Scientist: The target is a DUF2945 domain-containing protein from Nostocaceae: MAEQFKTGDKVEWKALQGVKTGEVVQKLTSPTNLRGNHIAASVDNPEYVVKSDQTRNEAAHKPDTLKKVEE

The starting design is an 80-residue minibinder: SLEEKFIKFFKALEKEMPPEVVREFREMIKKIGWDEVMDMAVADIVDAFLDLLKKHGYEDQEEEGEAIVKKNLNELKADD

Computed backbone of the complex, before any changes:
Amino acid sequence: MAEQFKTGDKVEWKALQGVKTGEVVQKLTSPTNLRGNHIAASVDNPEYVVKSDQTRNEAAHKPDTLKKVEE
Amino acid sequence: SLEEKFIKFFKALEKEMPPEVVREFREMIKKIGWDEVMDMAVADIVDAFLDLLKKHGYEDQEEEGEAIVKKNLNELKADD
Repeated sequence: MAEQFKTGDKVEWKALQGVKTGEVVQKLTSPTNLRGNHIAASVDNPEYVVKSDQTRNEAAHKPDTLKKVEE
Repeated sequence: SLEEKFIKFFKALEKEMPPEVVREFREMIKKIGWDEVMDMAVADIVDAFLDLLKKHGYEDQEEEGEAIVKKNLNELKADD
């Protein structure tokens, strides 16, 4: 479901070249500018900043696009 | 009109990037679907394009490619 992620959670999501994995580093609940992109996050529509394992870049992801990875 | 936005996007890329890379990029996006790509993080879309540049031997154009794709994606997502 599209809710309970914490900093440090390992997650996966679909990207153009396949499933990518990364680590949740922050939850956004207010409008934020991330690397030149405006993220329209709010308390009702939060987004999660995830650091990609492949690129080490941080990007905001909608909760319903993320899946927690079980180790 | 989402298809029209992506057509503009690809045409803008073709002006400055190798056509074979842009064509493969278009096929990847088309396979996923316009709506799903619109929900993706910009960084993931950019990374896919940079991987294609590297695959085709255009590693020296990665900085230009990143800037061009990011600019046109931001315009595409903002345009209505």

Where do they meet?

Colleague: Binder helices 2 and 4 gather around a target loop carrying A15, L16 and Q17. Further contacts reach target W13, K20, N37, H61 and K62. All the structures and binding effects here are computed, and none is measured.

Scientist: The first mutant combines A43D, D47E and I68L. Binder A43 grazes target A59, D47 pairs with target K20, and I68 has no steady target contact. What happens?

Colleague: Predicted affinity increases, making this the parent sequence. D43 forms a salt bridge with target R35 and a hydrogen bond to target N37. E47 keeps its pairing and reaches target T55, while L68 stays off the interface. The new charge pair is a plausible cause, though it isn't isolated.

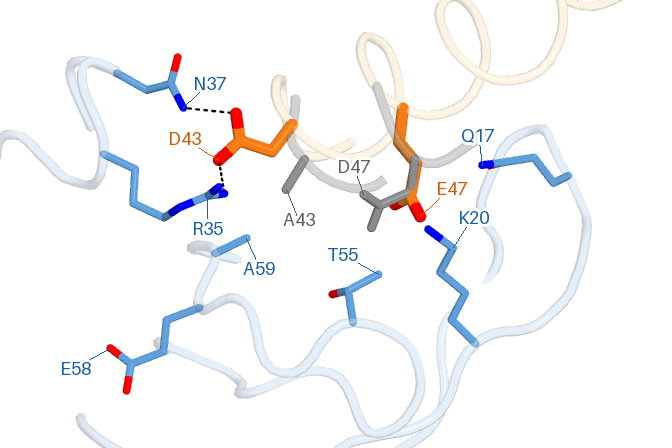
D47E and A43D near target K20, R35, N37 and T55, with old side chains gray, new ones orange and target residues blue. Throughout, dashed lines are the polar contacts of just the one model drawn; the text counts only contacts that most of the models share.

Scientist: What about D39E, I45T and A48I? Binder D39 rests against target K62, I45 against L16, and A48 against L16 and Q17.

Colleague: That gives a large predicted loss, so the parent sequence stays. No reliable pose emerges. Branched, greasy isoleucine may fit poorly against the target loop, but any of the three could be responsible.

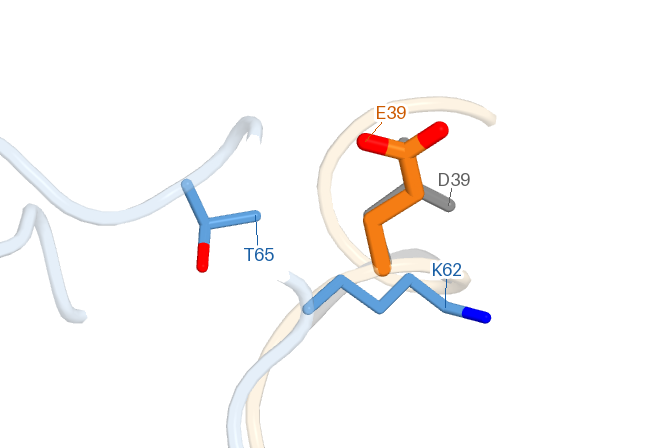
D39E laid onto the earlier pose, beside target K62 and T65.

Scientist: Next come I32L, M40E and A48N. All three old side chains touch target L16, with M40 also meeting target A15, and A48 target Q17.

Colleague: Predicted affinity decreases sharply, and the mutant is dropped. Its placement is uncertain, though a charge replacing methionine could be costly beside those nonpolar target residues.

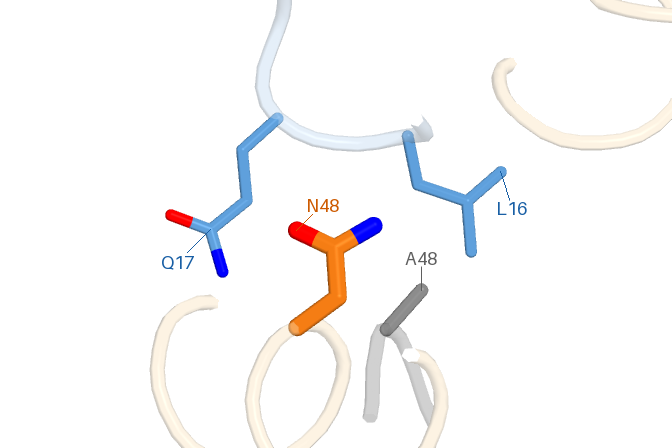
A48N with target L16 and Q17.

Scientist: And I29L, I32T and A48D? Both binder isoleucines lean on target L16, as does A48.

Colleague: Predicted affinity is essentially unchanged, and the parent sequence stands. L29 and T32 still touch L16. D48 hydrogen-bonds to target Q17 and the L16 backbone, and pairs with target K20. However, binder D44 loses target A15 and K20, and binder E36 loses its salt bridge to target K14, so the changes may cancel.

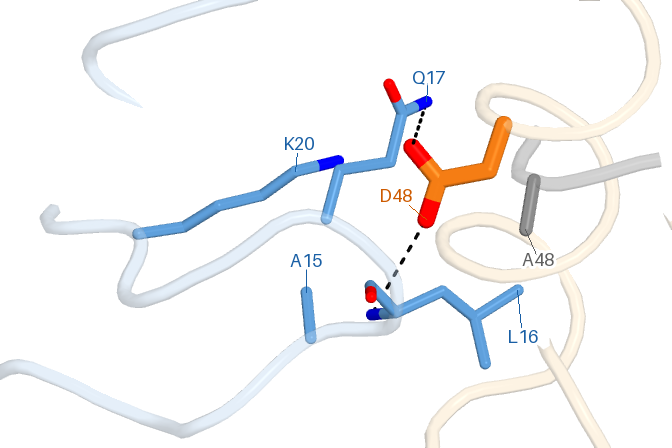
A48D among target A15, L16, Q17 and K20.

Scientist: Suppose A48D comes with I45T and E47N instead. Binder A48 and I45 sit against the target's L16 loop, while E47 contacts target K20 and T55.

Colleague: This is a predicted gain, and all three carry forward. D48 hydrogen-bonds to the backbone of target L16 and Q17 and pairs with K20, which binder positions 44 and 47 give up. T45 and N47 only brush the target. One acid near that lysine may serve better than several competing ones.

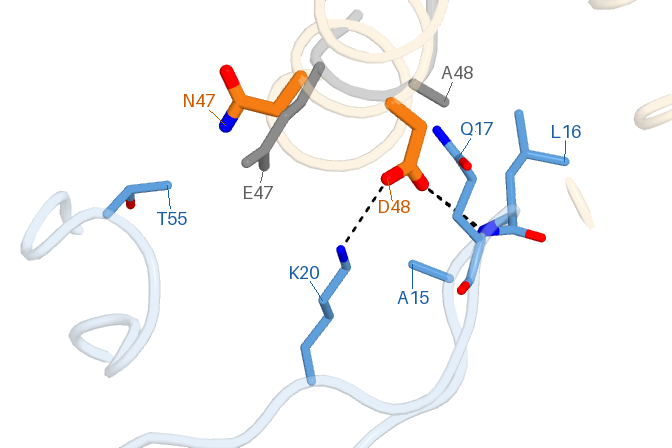
A48D and E47N with target L16, Q17, K20 and T55.

Scientist: Now M28K and D48A. Binder M28 lies against target L16 and Q17, and D48 makes the bonds you just described.

Colleague: Predicted affinity increases, giving a new parent sequence. K28 hardly reaches L16, A48 nestles against L16 and Q17, and binder D51 gains a hydrogen bond to Q17. Binder F25 loses its L16 contact. The contacts don't readily explain the gain, though the cost of stripping water from aspartate may have offset its bonds.

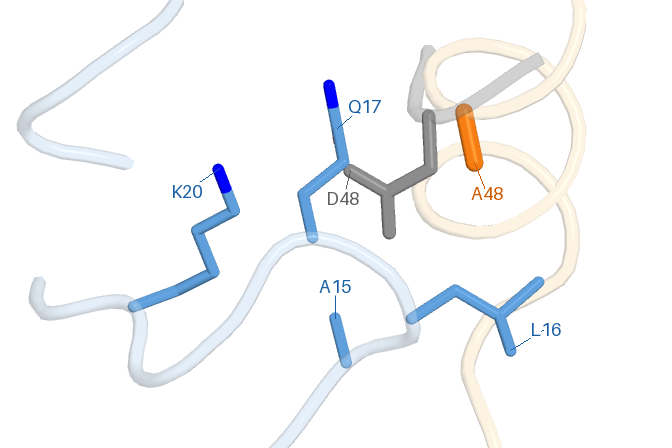
D48A beside target L16, Q17 and K20.

Scientist: How do D43N and N47E fare? Binder D43 engages target R35 and N37, while N47 skims target Q17 and T55.

Colleague: They bring a large predicted loss and aren't kept. N43 retains the hydrogen bond but loses the R35 salt bridge, and binder N74 no longer packs against target N37. E47 bonds to target T55, and both it and binder D44 pair with target K20. That suggests the charge facing R35 matters more than extra pairs with K20.

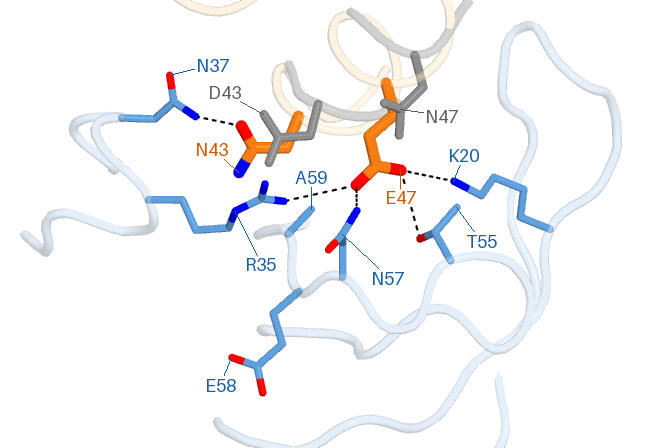
D43N and N47E with target K20, R35, N37 and T55.

Scientist: Take I32V, V42I and T45V. Binder I32 and T45 touch target L16, and V42 touches target N37.

Colleague: Predicted affinity decreases steeply, leaving the parent sequence in place. Each new side chain keeps the same partner, and a close approach between the like charges of binder K70 and target R35 even disappears. The contacts leave this loss unexplained.

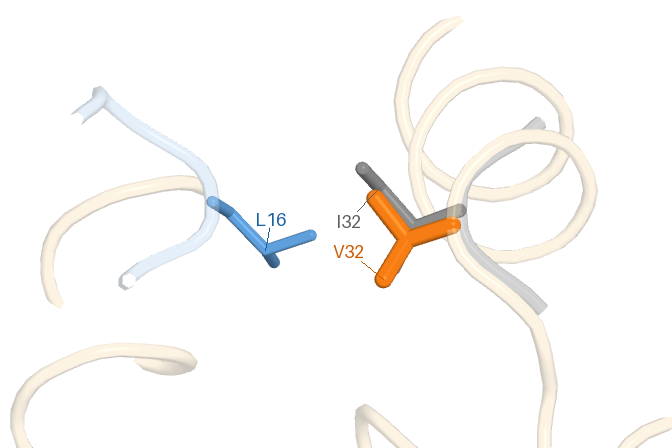
I32V next to target L16.

Scientist: What of A41Q and A48L? Binder A41 lightly touches target A59, A60 and H61, and A48 sits on target L16 and Q17.

Colleague: The predicted loss is large, and neither is retained. There is no dependable pose to inspect, but both alanines may occupy spaces too tight for these replacements.

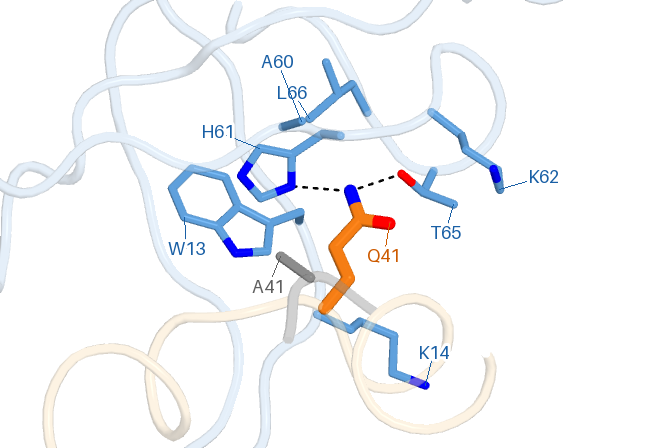
A41Q near target W13, A60, H61 and K62.

Scientist: Then K5M with V42I? Binder K5, in helix 1, has no lasting target contact, and V42 rests on target N37.

Colleague: A predicted gain makes this the parent sequence. M5 remains off the interface, and I42 still meets N37. Its extra carbon may improve packing, or methionine may stabilize the binder helix. V42I also appears in the earlier loss, so its own effect is unclear.

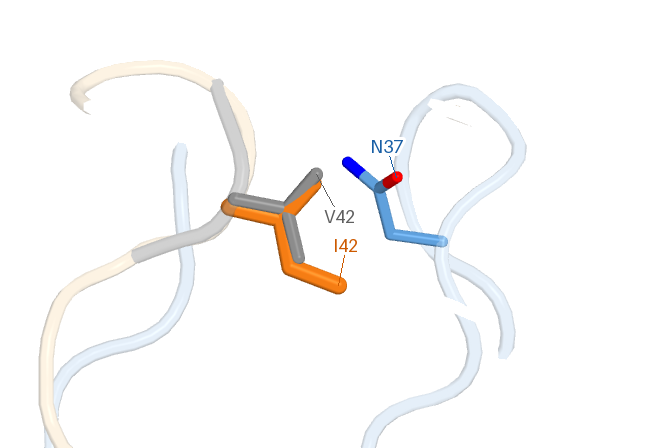
V42I next to target N37.

Scientist: Consider D39E and I42R. Binder D39 forms a salt bridge with target K62, and I42 lies against target N37.

Colleague: Predicted affinity decreases greatly, so both are discarded. The bound arrangement is unresolved. Arginine might be repelled by target R35, or the longer acid might suit K62 less well.

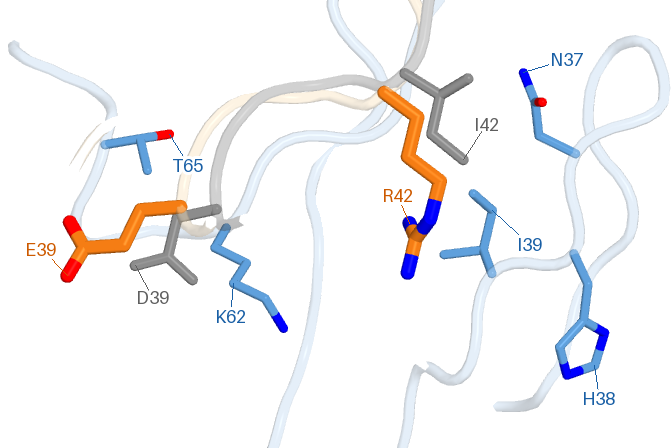
D39E and I42R with target N37, H38 and K62.

Scientist: What do E36S and M40A do? Binder E36 pairs with target K14, and M40 covers target A15.

Colleague: They cause a large predicted loss, and the parent sequence holds. Neither short side chain keeps a steady contact. Binder I29 also leaves target L16, although binder A41 settles against target H61. Losing a charge pair and nonpolar packing together probably accounts for it.

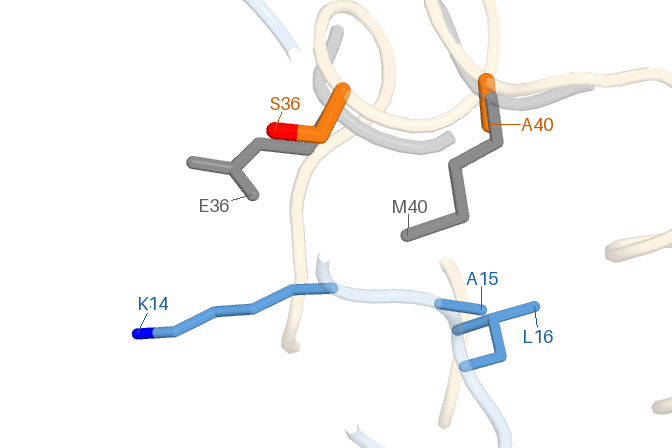
M40A and E36S with target K14, A15 and L16.

Scientist: And I32Q, E36R and N47Y? Binder I32 touches target L16, E36 pairs with target K14, and N47 grazes target Q17 and T55.

Colleague: This mutant is set aside with a heavy predicted loss. The binder shifts, with Y47 meeting target K62 and hydrogen-bonding to target D64. Q32 only brushes target N37, R36 has no steady partner, and binder I29 loses target L16. Reversing the charge facing K14 and making the L16 contact polar may undermine the original pose.

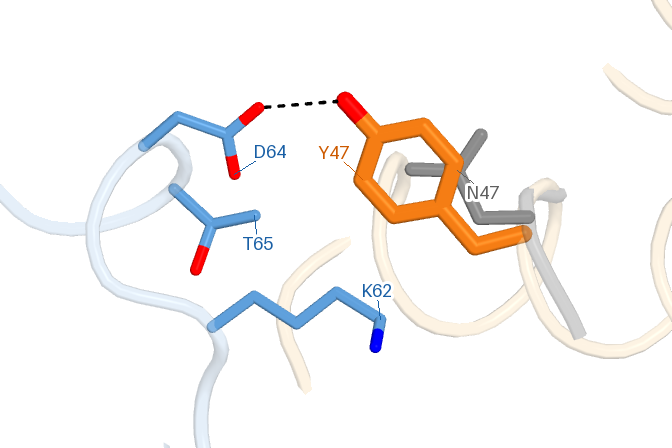
N47Y near target K62, D64 and T65, with the old binder laid onto the new pose.

Scientist: How about D39G, A41E and N74S? Binder D39 pairs with target K62, and A41 skims target A59 to H61. Binder N74 hydrogen-bonds to target N37 and the H38 backbone.

Colleague: Predicted affinity decreases markedly, and none carries forward. No trustworthy pose results. Glycine cannot keep the salt bridge, serine may be too short for those hydrogen bonds, and glutamate may crowd the target strand.

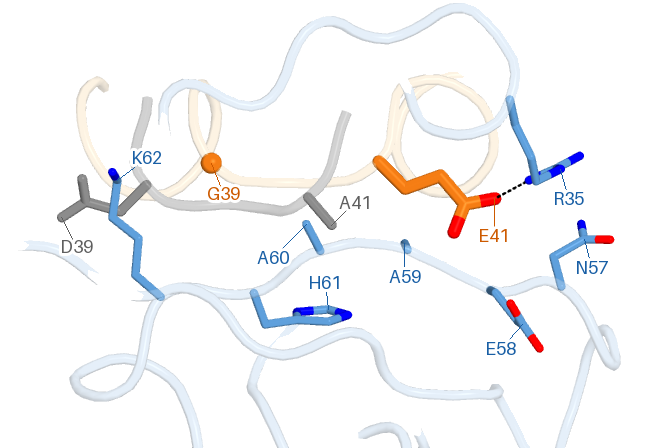
A41E and D39G near target A59, A60, H61 and K62.

Scientist: Next are K28Q and M40R. Binder K28 scarcely reaches target L16, while M40 rests on target A15.

Colleague: A large predicted loss leaves the parent sequence as it is. The contacts can't be assigned with confidence, but charged arginine may be a poor substitute for methionine on this nonpolar patch.

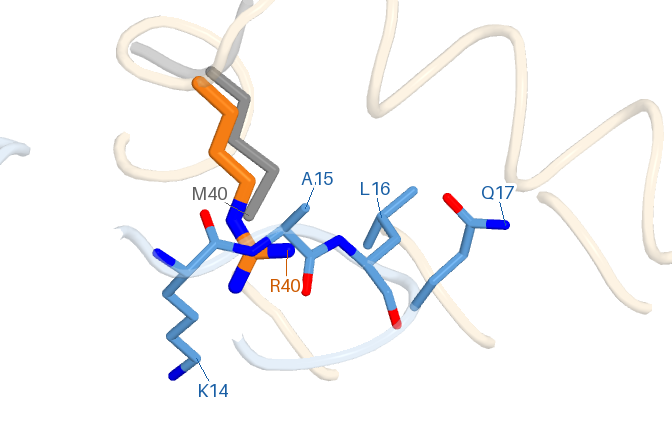
M40R laid onto the earlier pose, near target K14, A15, L16 and Q17.

Scientist: What about D39H, A41G and D51S? Binder D39 pairs with target K62, A41 lies by target A59 to H61, and D51 hydrogen-bonds to target Q17.

Colleague: Predicted affinity decreases substantially, and the mutations are dropped. Without a convincing pose, I can only suggest that the polar contacts weaken and glycine loosens the binder loop.

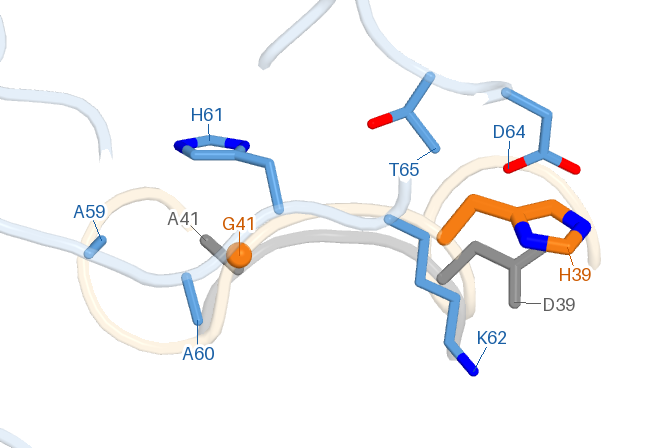
D39H and A41G with target A59, A60, H61 and K62.

Scientist: Which design comes out best overall?

Colleague: The one carrying K5M, M28K, V42I, A43D, I45T, D47N and I68L, which shows a large predicted gain over the start and a confidently modelled interface. Its sequence is: SLEEMFIKFFKALEKEMPPEVVREFREKIKKIGWDEVMDMAIDDTVNAFLDLLKKHGYEDQEEEGEALVKKNLNELKADD

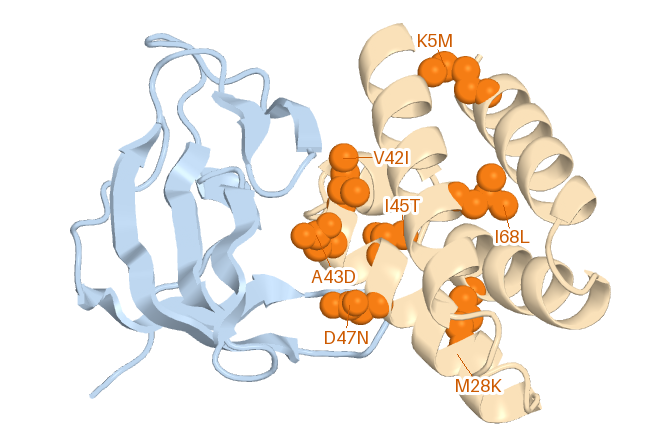
The final complex, with the target pale blue, the binder pale orange and side chains that differ from the start as orange spheres.

Scientist: So what does this target want from a binder?

Colleague: The predictions favor nonpolar cover for target A15 and L16, supplied by binder I29, I32 and M40, with compact T45 and A48 alongside. Around that patch they favor acids facing the target's basic residues: binder E36 for K14, D39 for K62 and D43 for R35. Binder D44 and D51 add hydrogen bonds to target W13 and Q17. Target N37 is surrounded by binder I42, K70 and N74, the last two also bonding to nearby target backbone.

Because the mutations come in groups, single-position rules remain inferences. Still, the predictions argue against replacing the acids at binder 36, 39 and 43, charging or shortening M40, putting arginine at 42, replacing A41, or placing a large hydrophobic side chain at 48. Extra salt bridges to target K20 don't reliably raise predicted affinity, so a charge's position appears to matter more than the number of pairs.